# Designing a minibinder for an MmyB-like ligand-binding domain

The target is a Streptomyces protein containing an MmyB-like transcription regulator ligand-binding domain. The site is a surface of β-strands and adjoining loops, with both nonpolar and charged side chains.

Target sequence: MDTTAALVHGRSMATLAANAMAVALSPFFAPGVHTLRAAFLEPEMREFYRDWDGMTAKAVAYLRSVAGAAVDDPRMVELVGELSLRSDRFRTLWARQDVRRKTSGTSRLLHPQVGTMDLRYEKLALPGAPGQMLITYHAEPGSTSYERLRLLAHLAARPGSGQEDGARQGAS

Starting binder, 77 residues with three helices: RKEKFEEAIEFFEELLEEFEREDEDDFDDDDFDDEEDLIELLEALLRNRGYYSPKTIKNIAKAVLWLIKKARKARKQ

Co-folded model of the target and the binder:
Amino acid sequence: MDTTAALVHGRSMATLAANAMAVALSPFFAPGVHTLRAAFLEPEMREFYRDWDGMTAKAVAYLRSVAGAAVDDPRMVELVGELSLRSDRFRTLWARQDVRRKTSGTSRLLHPQVGTMDLRYEKLALPGAPGQMLITYHAEPGSTSYERLRLLAHLAARPGSGQEDGARQGAS
Amino acid sequence: RKEKFEEAIEFFEELLEEFEREDEDDFDDDDFDDEEDLIELLEALLRNRGYYSPKTIKNIAKAVLWLIKKARKARKQ
């Protein structure tokens, strides 16, 4: 559990729930944060995804696949409108009208504290909650990525680590 | 194998939709038993992928169960 990141995205791909490992992977996976919006607009997320071009293409194709069922959702309309105004990448991808529902694969990440990780993911429809998607990120024990997940879990559990974030690397 | 795996995923998603439709009856308290059944199905699907060790399958299932329970608790509030 501690090394398996898990989160739930709502219909507009805002994070509704996340375990501690998911938040340790990225503050933009935290509940209340809109992960898709961050992927397009936040420089940290562009660096976080080593294949940012592929990730954004898949994310927009997924968003379009669910937008038909949510055409009247004002949060969806507002999201698409904002991203269309603020991101040429989003506008281009949205105009393609690609539709895709890939449920597993590998996400290639660069974490600012622990370095590169290749994590597999699984996407699952959440029972009893239409439009919501549960996502896990994980690695096999014995892999370099798994050891980096373990290191990250350890760093995130340190007392007082949140105060001197960018500067506090030393351990007691 | 690949074909069976994709069929299992579709079955899991259809089962979740049926579970949601039954929500209109007094079935809610018994839905927690259905969560364990869904987790067993998930473990079988993950095993059939052929990528994962047993430890990884168990860890994924635990994380999924935790989030499902959290999401249901939030929805009832």

Every structure and outcome here is a computed prediction, untested by experiment. Each design makes substitutions in the running best binder, initially the starting one, and is compared with it.

## The helices against the strands

What is the net effect on binding of Arg49Glu, Leu67Arg and Arg72Met?

Result: A large predicted loss, with no reliable placement on the target. In helix 2, binder Arg49 forms a salt bridge with target Glu122, which a glutamate would repel. In helix 3, binder Leu67 nestles among target Ala6, Leu7, Ala17, Ala18 and Leu134, an unlikely home for a charge. Either could explain the loss; binder Arg72 has no steady contact.

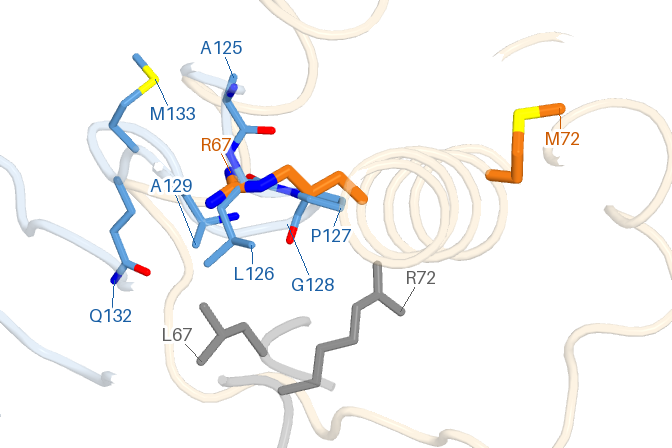
Leu67Arg and Arg72Met overlaid on the earlier pose, with target Ala125 to Ala129, Gln132 and Met133; close-ups show old side chains gray, new ones orange and target residues blue. Dashes in these pictures mark polar contacts in a single prediction; some don't hold up in repeat predictions, and the text doesn't count them.

Do Phe12Leu, Leu42Lys, Tyr51Arg and Lys70Glu favour binding or disfavour it?

Result: They strongly disfavour it in the prediction, leaving the pose uncertain. Binder Leu42 rests on target Leu124, and loop residue Tyr51 on target Arg120. The substitutions would bring charge to a nonpolar contact and set arginine against arginine, both plausible costs.

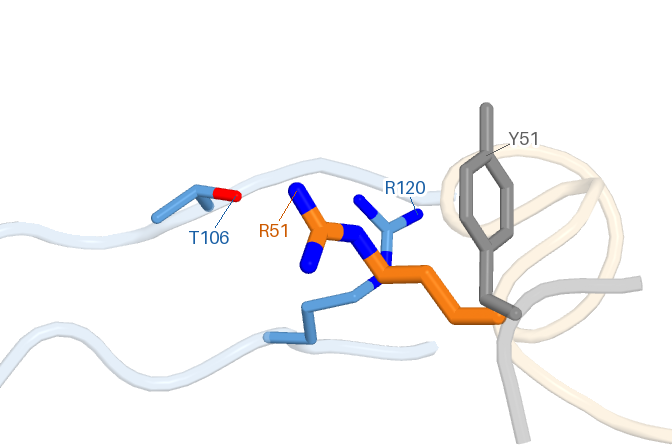
Tyr51Arg overlaid on the earlier pose, with target Thr106 and Arg120.

Would you expect Phe12Trp, Ala44Gln and Ala74Gln to loosen the binder's hold?

Result: No, the predicted hold tightens, and this becomes the running best. In helix 1, binder Phe12 only grazes target Leu124 and Ala125, whereas tryptophan lies against both and reaches Pro127. Its larger ring may help, since neither glutamine makes steady contact, but the pose also shifts and no substitution is tested alone.

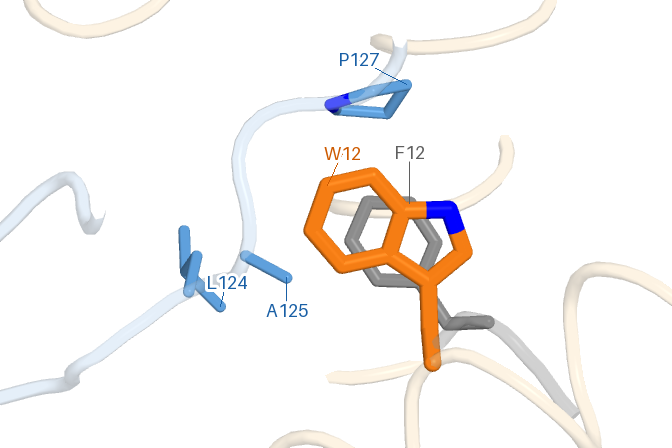
Phe12Trp with target Leu124, Ala125 and Pro127.

Do Glu24Tyr, Asp29Phe and Lys70Arg help, hurt or make no difference?

Result: They hurt predicted binding greatly. The pose shifts, binder residue 70 goes from brushing target Ala18 to resting on Ala17, and binder Trp66 gains Ala18. Binder loop positions 24 and 29 make no steady contact before or after. The contacts do not explain this loss.

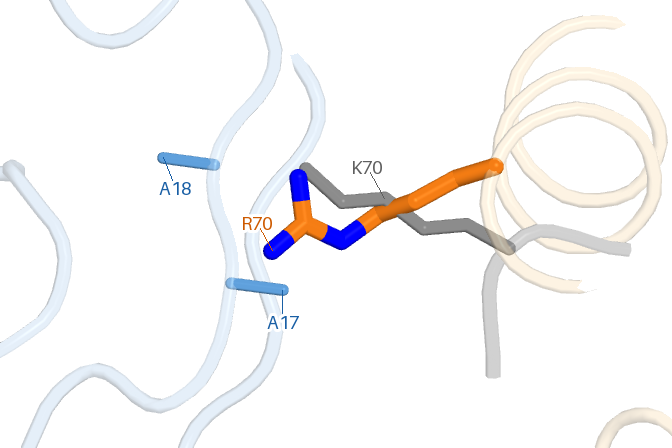
Lys70Arg with target Ala17 and Ala18.

## Helix 2 and the early turns of helix 3

Does the Lys62Arg variant hold the target more tightly?

Result: Seemingly not; its predicted grip stays similar, and it is set aside. Both positive side chains merely skim target Asp2. Elsewhere, binder Lys4 gains a backbone hydrogen bond with target Gly128 and binder Glu7 meets target Pro130, without evident benefit.

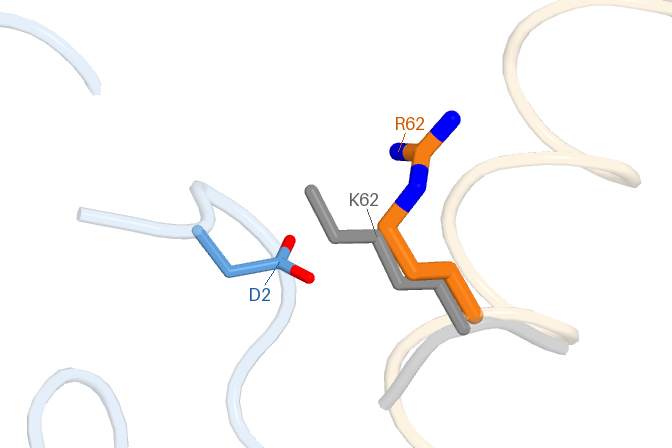
Lys62Arg with target Asp2.

What happens to binding with Asp37Gln, Asn48Leu, Lys55Gln and Lys62Arg?

Result: Predicted binding improves, and the set joins the running best. Binder positions 37 and 48 gain steady contacts, Gln37 with target Pro127 and Gly128, and Leu48 with target Glu122. Binder residue 55 stays on target Pro141, and residue 62 still skims Asp2.

As the pose shifts, binder Leu38, Leu42 and Leu46 give up target Pro127, Leu124 and Glu122, respectively. Binder Glu40 meets Pro127, while binder Gln44 settles on Leu124 and hydrogen-bonds to the target's Ala125 backbone. This reseating of helix 2 may underlie the gain.

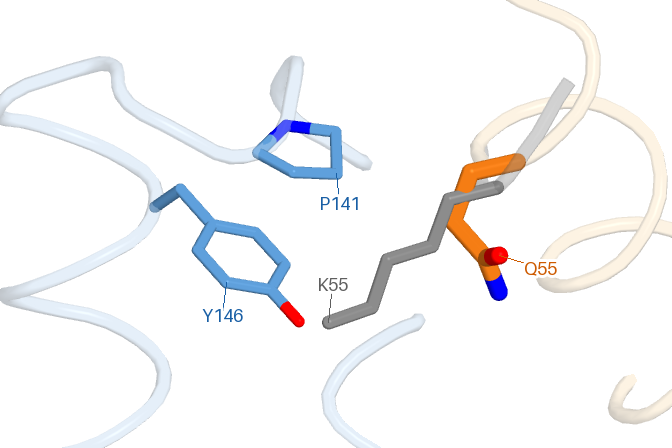
Lys55Gln with target Pro141 and Tyr146.

What is the net effect of Gln37Ser, Gln44Phe, Ser53Asn and Val64Asp?

Result: A large loss in predicted binding, with no dependable pose. Serine shortens binder residue 37, and phenylalanine cannot make Gln44's hydrogen bond. Asparagine may disturb binder Ser53's hydrogen bonds to target Glu140, while aspartate puts a charge where binder Val64 meets target Leu134. Any could contribute.

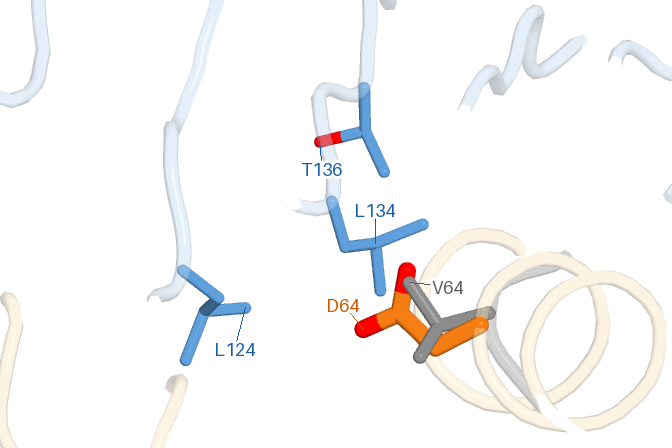
Val64Asp with target Leu124, Leu134 and Thr136.

Do Glu40Arg, Tyr51Gln and Gln55Lys favour binding or disfavour it?

Result: Neither, the prediction suggests, so the running best stands. Binder residues 40 and 55 keep their contacts with target Pro127 and Pro141 despite changing charge, perhaps because proline has no charge to match. Binder residue 51 now touches the target only lightly, as tyrosine or glutamine.

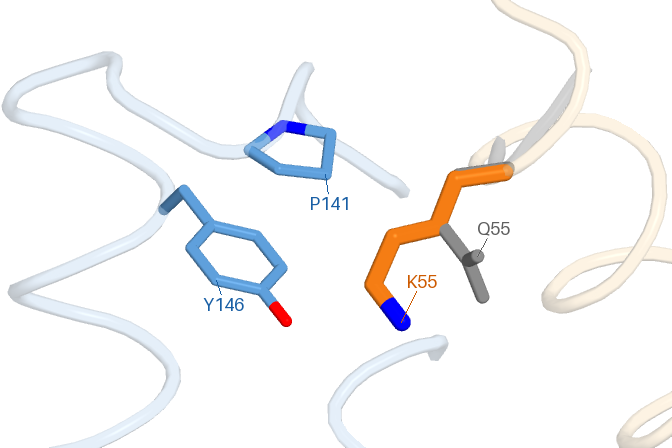
Gln55Lys with target Pro141 and Tyr146.

## The loop and the face of helix 3

Would you expect Leu45Phe, Leu48Ser, Ser53Asn and Val64Ala to loosen the hold?

Result: Yes, the predicted hold loosens sharply, and placement becomes uncertain. Shrinking binder residues 48 and 64 probably sacrifices packing against target Glu122 and Leu134. Binder residue 45 grows where it only grazes target Leu124. Ser53Asn again accompanies a loss, but never appears alone.

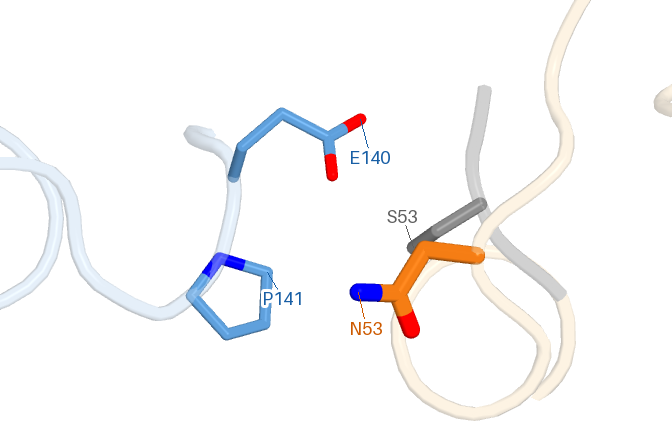
Ser53Asn with target Glu140 and Pro141.

How would you rate Tyr52Gln, Val64Gln, Ile68Ala and Lys70Leu: helpful, harmful or neutral?

Result: Very harmful to predicted binding, and the pose is different. Binder Tyr52 both lies against and hydrogen-bonds to target Arg120, Glu122 and His138; glutamine keeps none of this. Binder Ala68 loses isoleucine's contact with target Leu126, Gln64 only brushes target Leu124 and Leu134, and Leu70 just reaches target Ala17. Both polar and nonpolar anchoring seem to suffer.

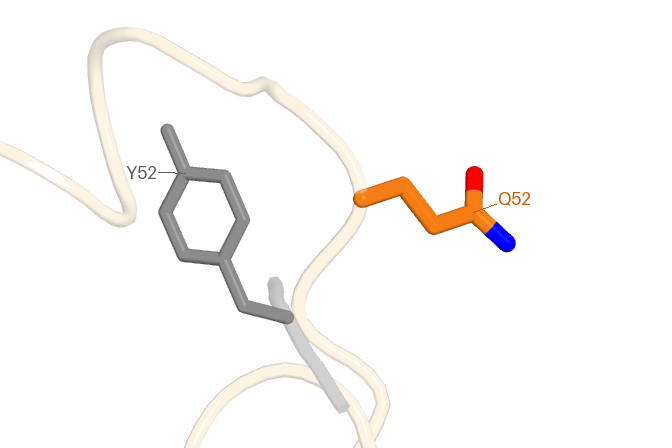
Tyr52Gln, with the old binder overlaid on the new pose and no target residue near enough to draw.

Does the variant with Glu40Met, Asn59Tyr, Ala63Leu and Leu67Ile hold on more tightly?

Result: Seemingly not; its predicted grip is far looser, with no trustworthy pose. Binder Ala63 sits against target Thr4, and binder Asn59 skims the surrounding loops, so larger residues may crowd them. Isoleucine keeps binder position 67 nonpolar, but branches differently and may fit less well.

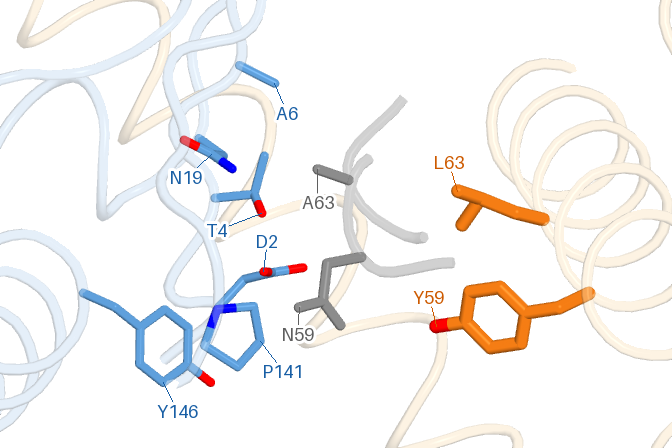
Asn59Tyr and Ala63Leu overlaid on the earlier pose, with target Asp2, Thr4, Ala6, Asn19, Pro141 and Tyr146.

What happens with Leu41Tyr, Tyr52Trp, Ser53Thr and Leu67Lys?

Result: Predicted binding gets much weaker, and no pose is convincing. In the binder's loop, tryptophan lacks Tyr52's hydroxyl, and threonine adds a methyl beside target Glu140. Lysine would also bring charge into the nonpolar patch around target Leu7, so the loop cannot be singled out.

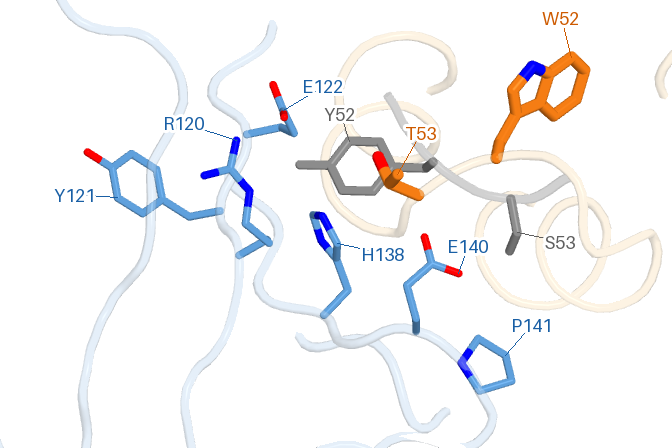
Tyr52Trp and Ser53Thr overlaid on the earlier pose, with target Arg120, Tyr121, Glu122, His138, Glu140 and Pro141.

What is the net effect of Glu40Tyr, Leu45Met, Tyr52Ala and Ala63Arg?

Result: A large predicted loss, with the binder's position unresolved. Alanine removes the ring and hydroxyl of binder Tyr52, while arginine adds bulk and charge against target Thr4. These seem likelier causes than the helix 2 substitutions near target Pro127 and Leu124.

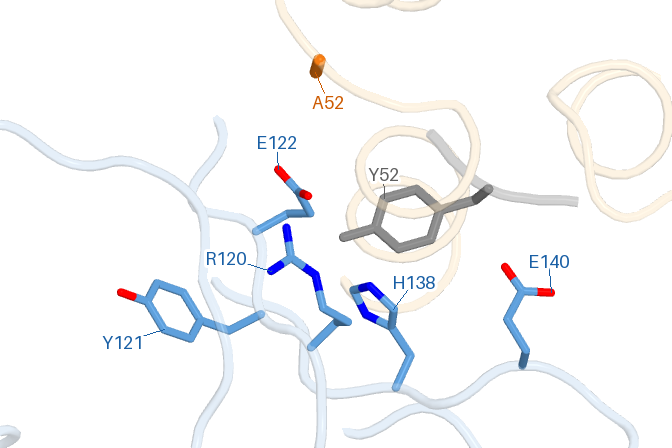
Tyr52Ala overlaid on the earlier pose, with target Arg120, Tyr121, Glu122, His138 and Glu140.

Do Tyr52Lys, Arg62Gln and Ala63Phe favour binding or disfavour it?

Result: They heavily disfavour predicted binding, again without a reliable pose. Lysine replaces the binder's tyrosine with a positive charge near target Arg120, and phenylalanine may be too large beside target Thr4. Binder Arg62 has only a slight contact with target Asp2 to lose.

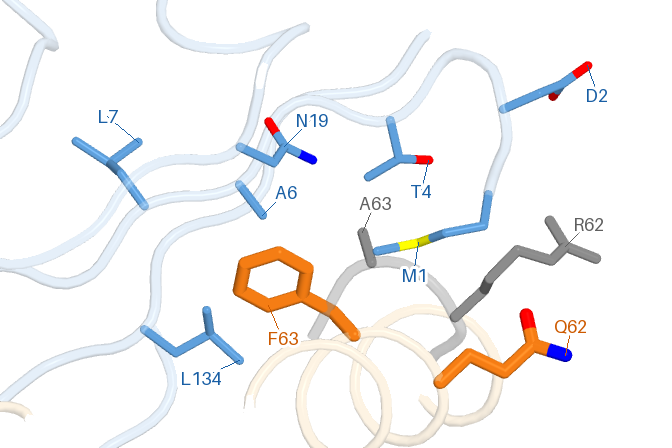
Ala63Phe and Arg62Gln with target Asp2, Thr4, Ala6, Leu7, Asn19 and Leu134.

Would you expect Ala71Leu to loosen the hold?

Result: No, it tightens the predicted hold and is kept. Binder Ala71 makes no steady contact, whereas leucine reaches target Val8 and Ala17, and binder Arg75 gains a hydrogen bond to target Gln132. This substitution earns the credit alone, probably by extending helix 3's nonpolar face into unfilled space.

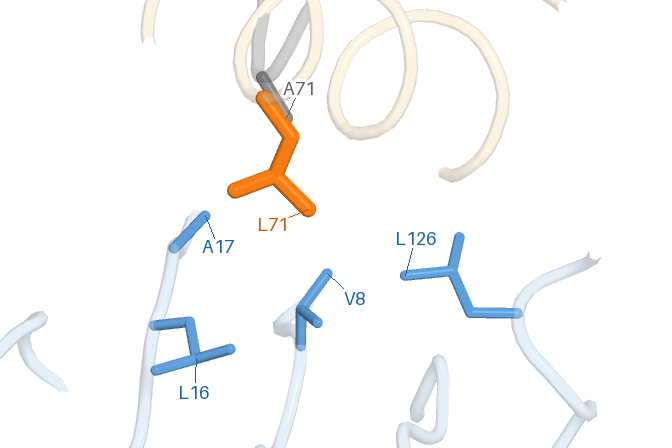
Ala71Leu with target Val8, Leu16, Ala17 and Leu126.

## The interface as a whole

The best design carries Phe12Trp, Asp37Gln, Ala44Gln, Asn48Leu, Lys55Gln, Lys62Arg, Ala71Leu and Ala74Gln. Its predicted binding is far better than the starting binder's, and its interface is modelled with confidence.

Final sequence: RKEKFEEAIEFWEELLEEFEREDEDDFDDDDFDDEEQLIELLEQLLRLRGYYSPQTIKNIARAVLWLIKKLRKQRKQ

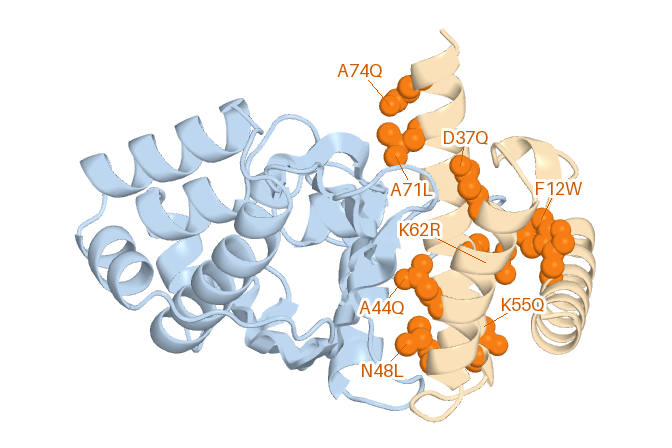
The final complex, with the target pale blue, the binder pale orange and side chains that differ from the start as orange spheres.

The predictions favour a nonpolar face on binder helix 3, with Val64, Leu67, Ile68 and Leu71 covering the patch that includes target Leu7, Val8, Ala17, Leu126 and Leu134, and a small alanine at binder position 63. In the binder's loop, they favour Tyr52 against target Arg120, Glu122 and His138, with the small hydroxyl residues Ser53 and Thr56 bonding to target Glu140. On helix 2, they favour Gln37 at target Pro127, Gln44 bonding to the target's Ala125 backbone, and Leu48 against target Glu122.

Binder positions 40, 51 and 55 appear more tolerant. The predictions argue against charge at binder positions 64 and 67, bulk at 63, and replacing Tyr52 or Ser53, though each warning comes from designs with several substitutions.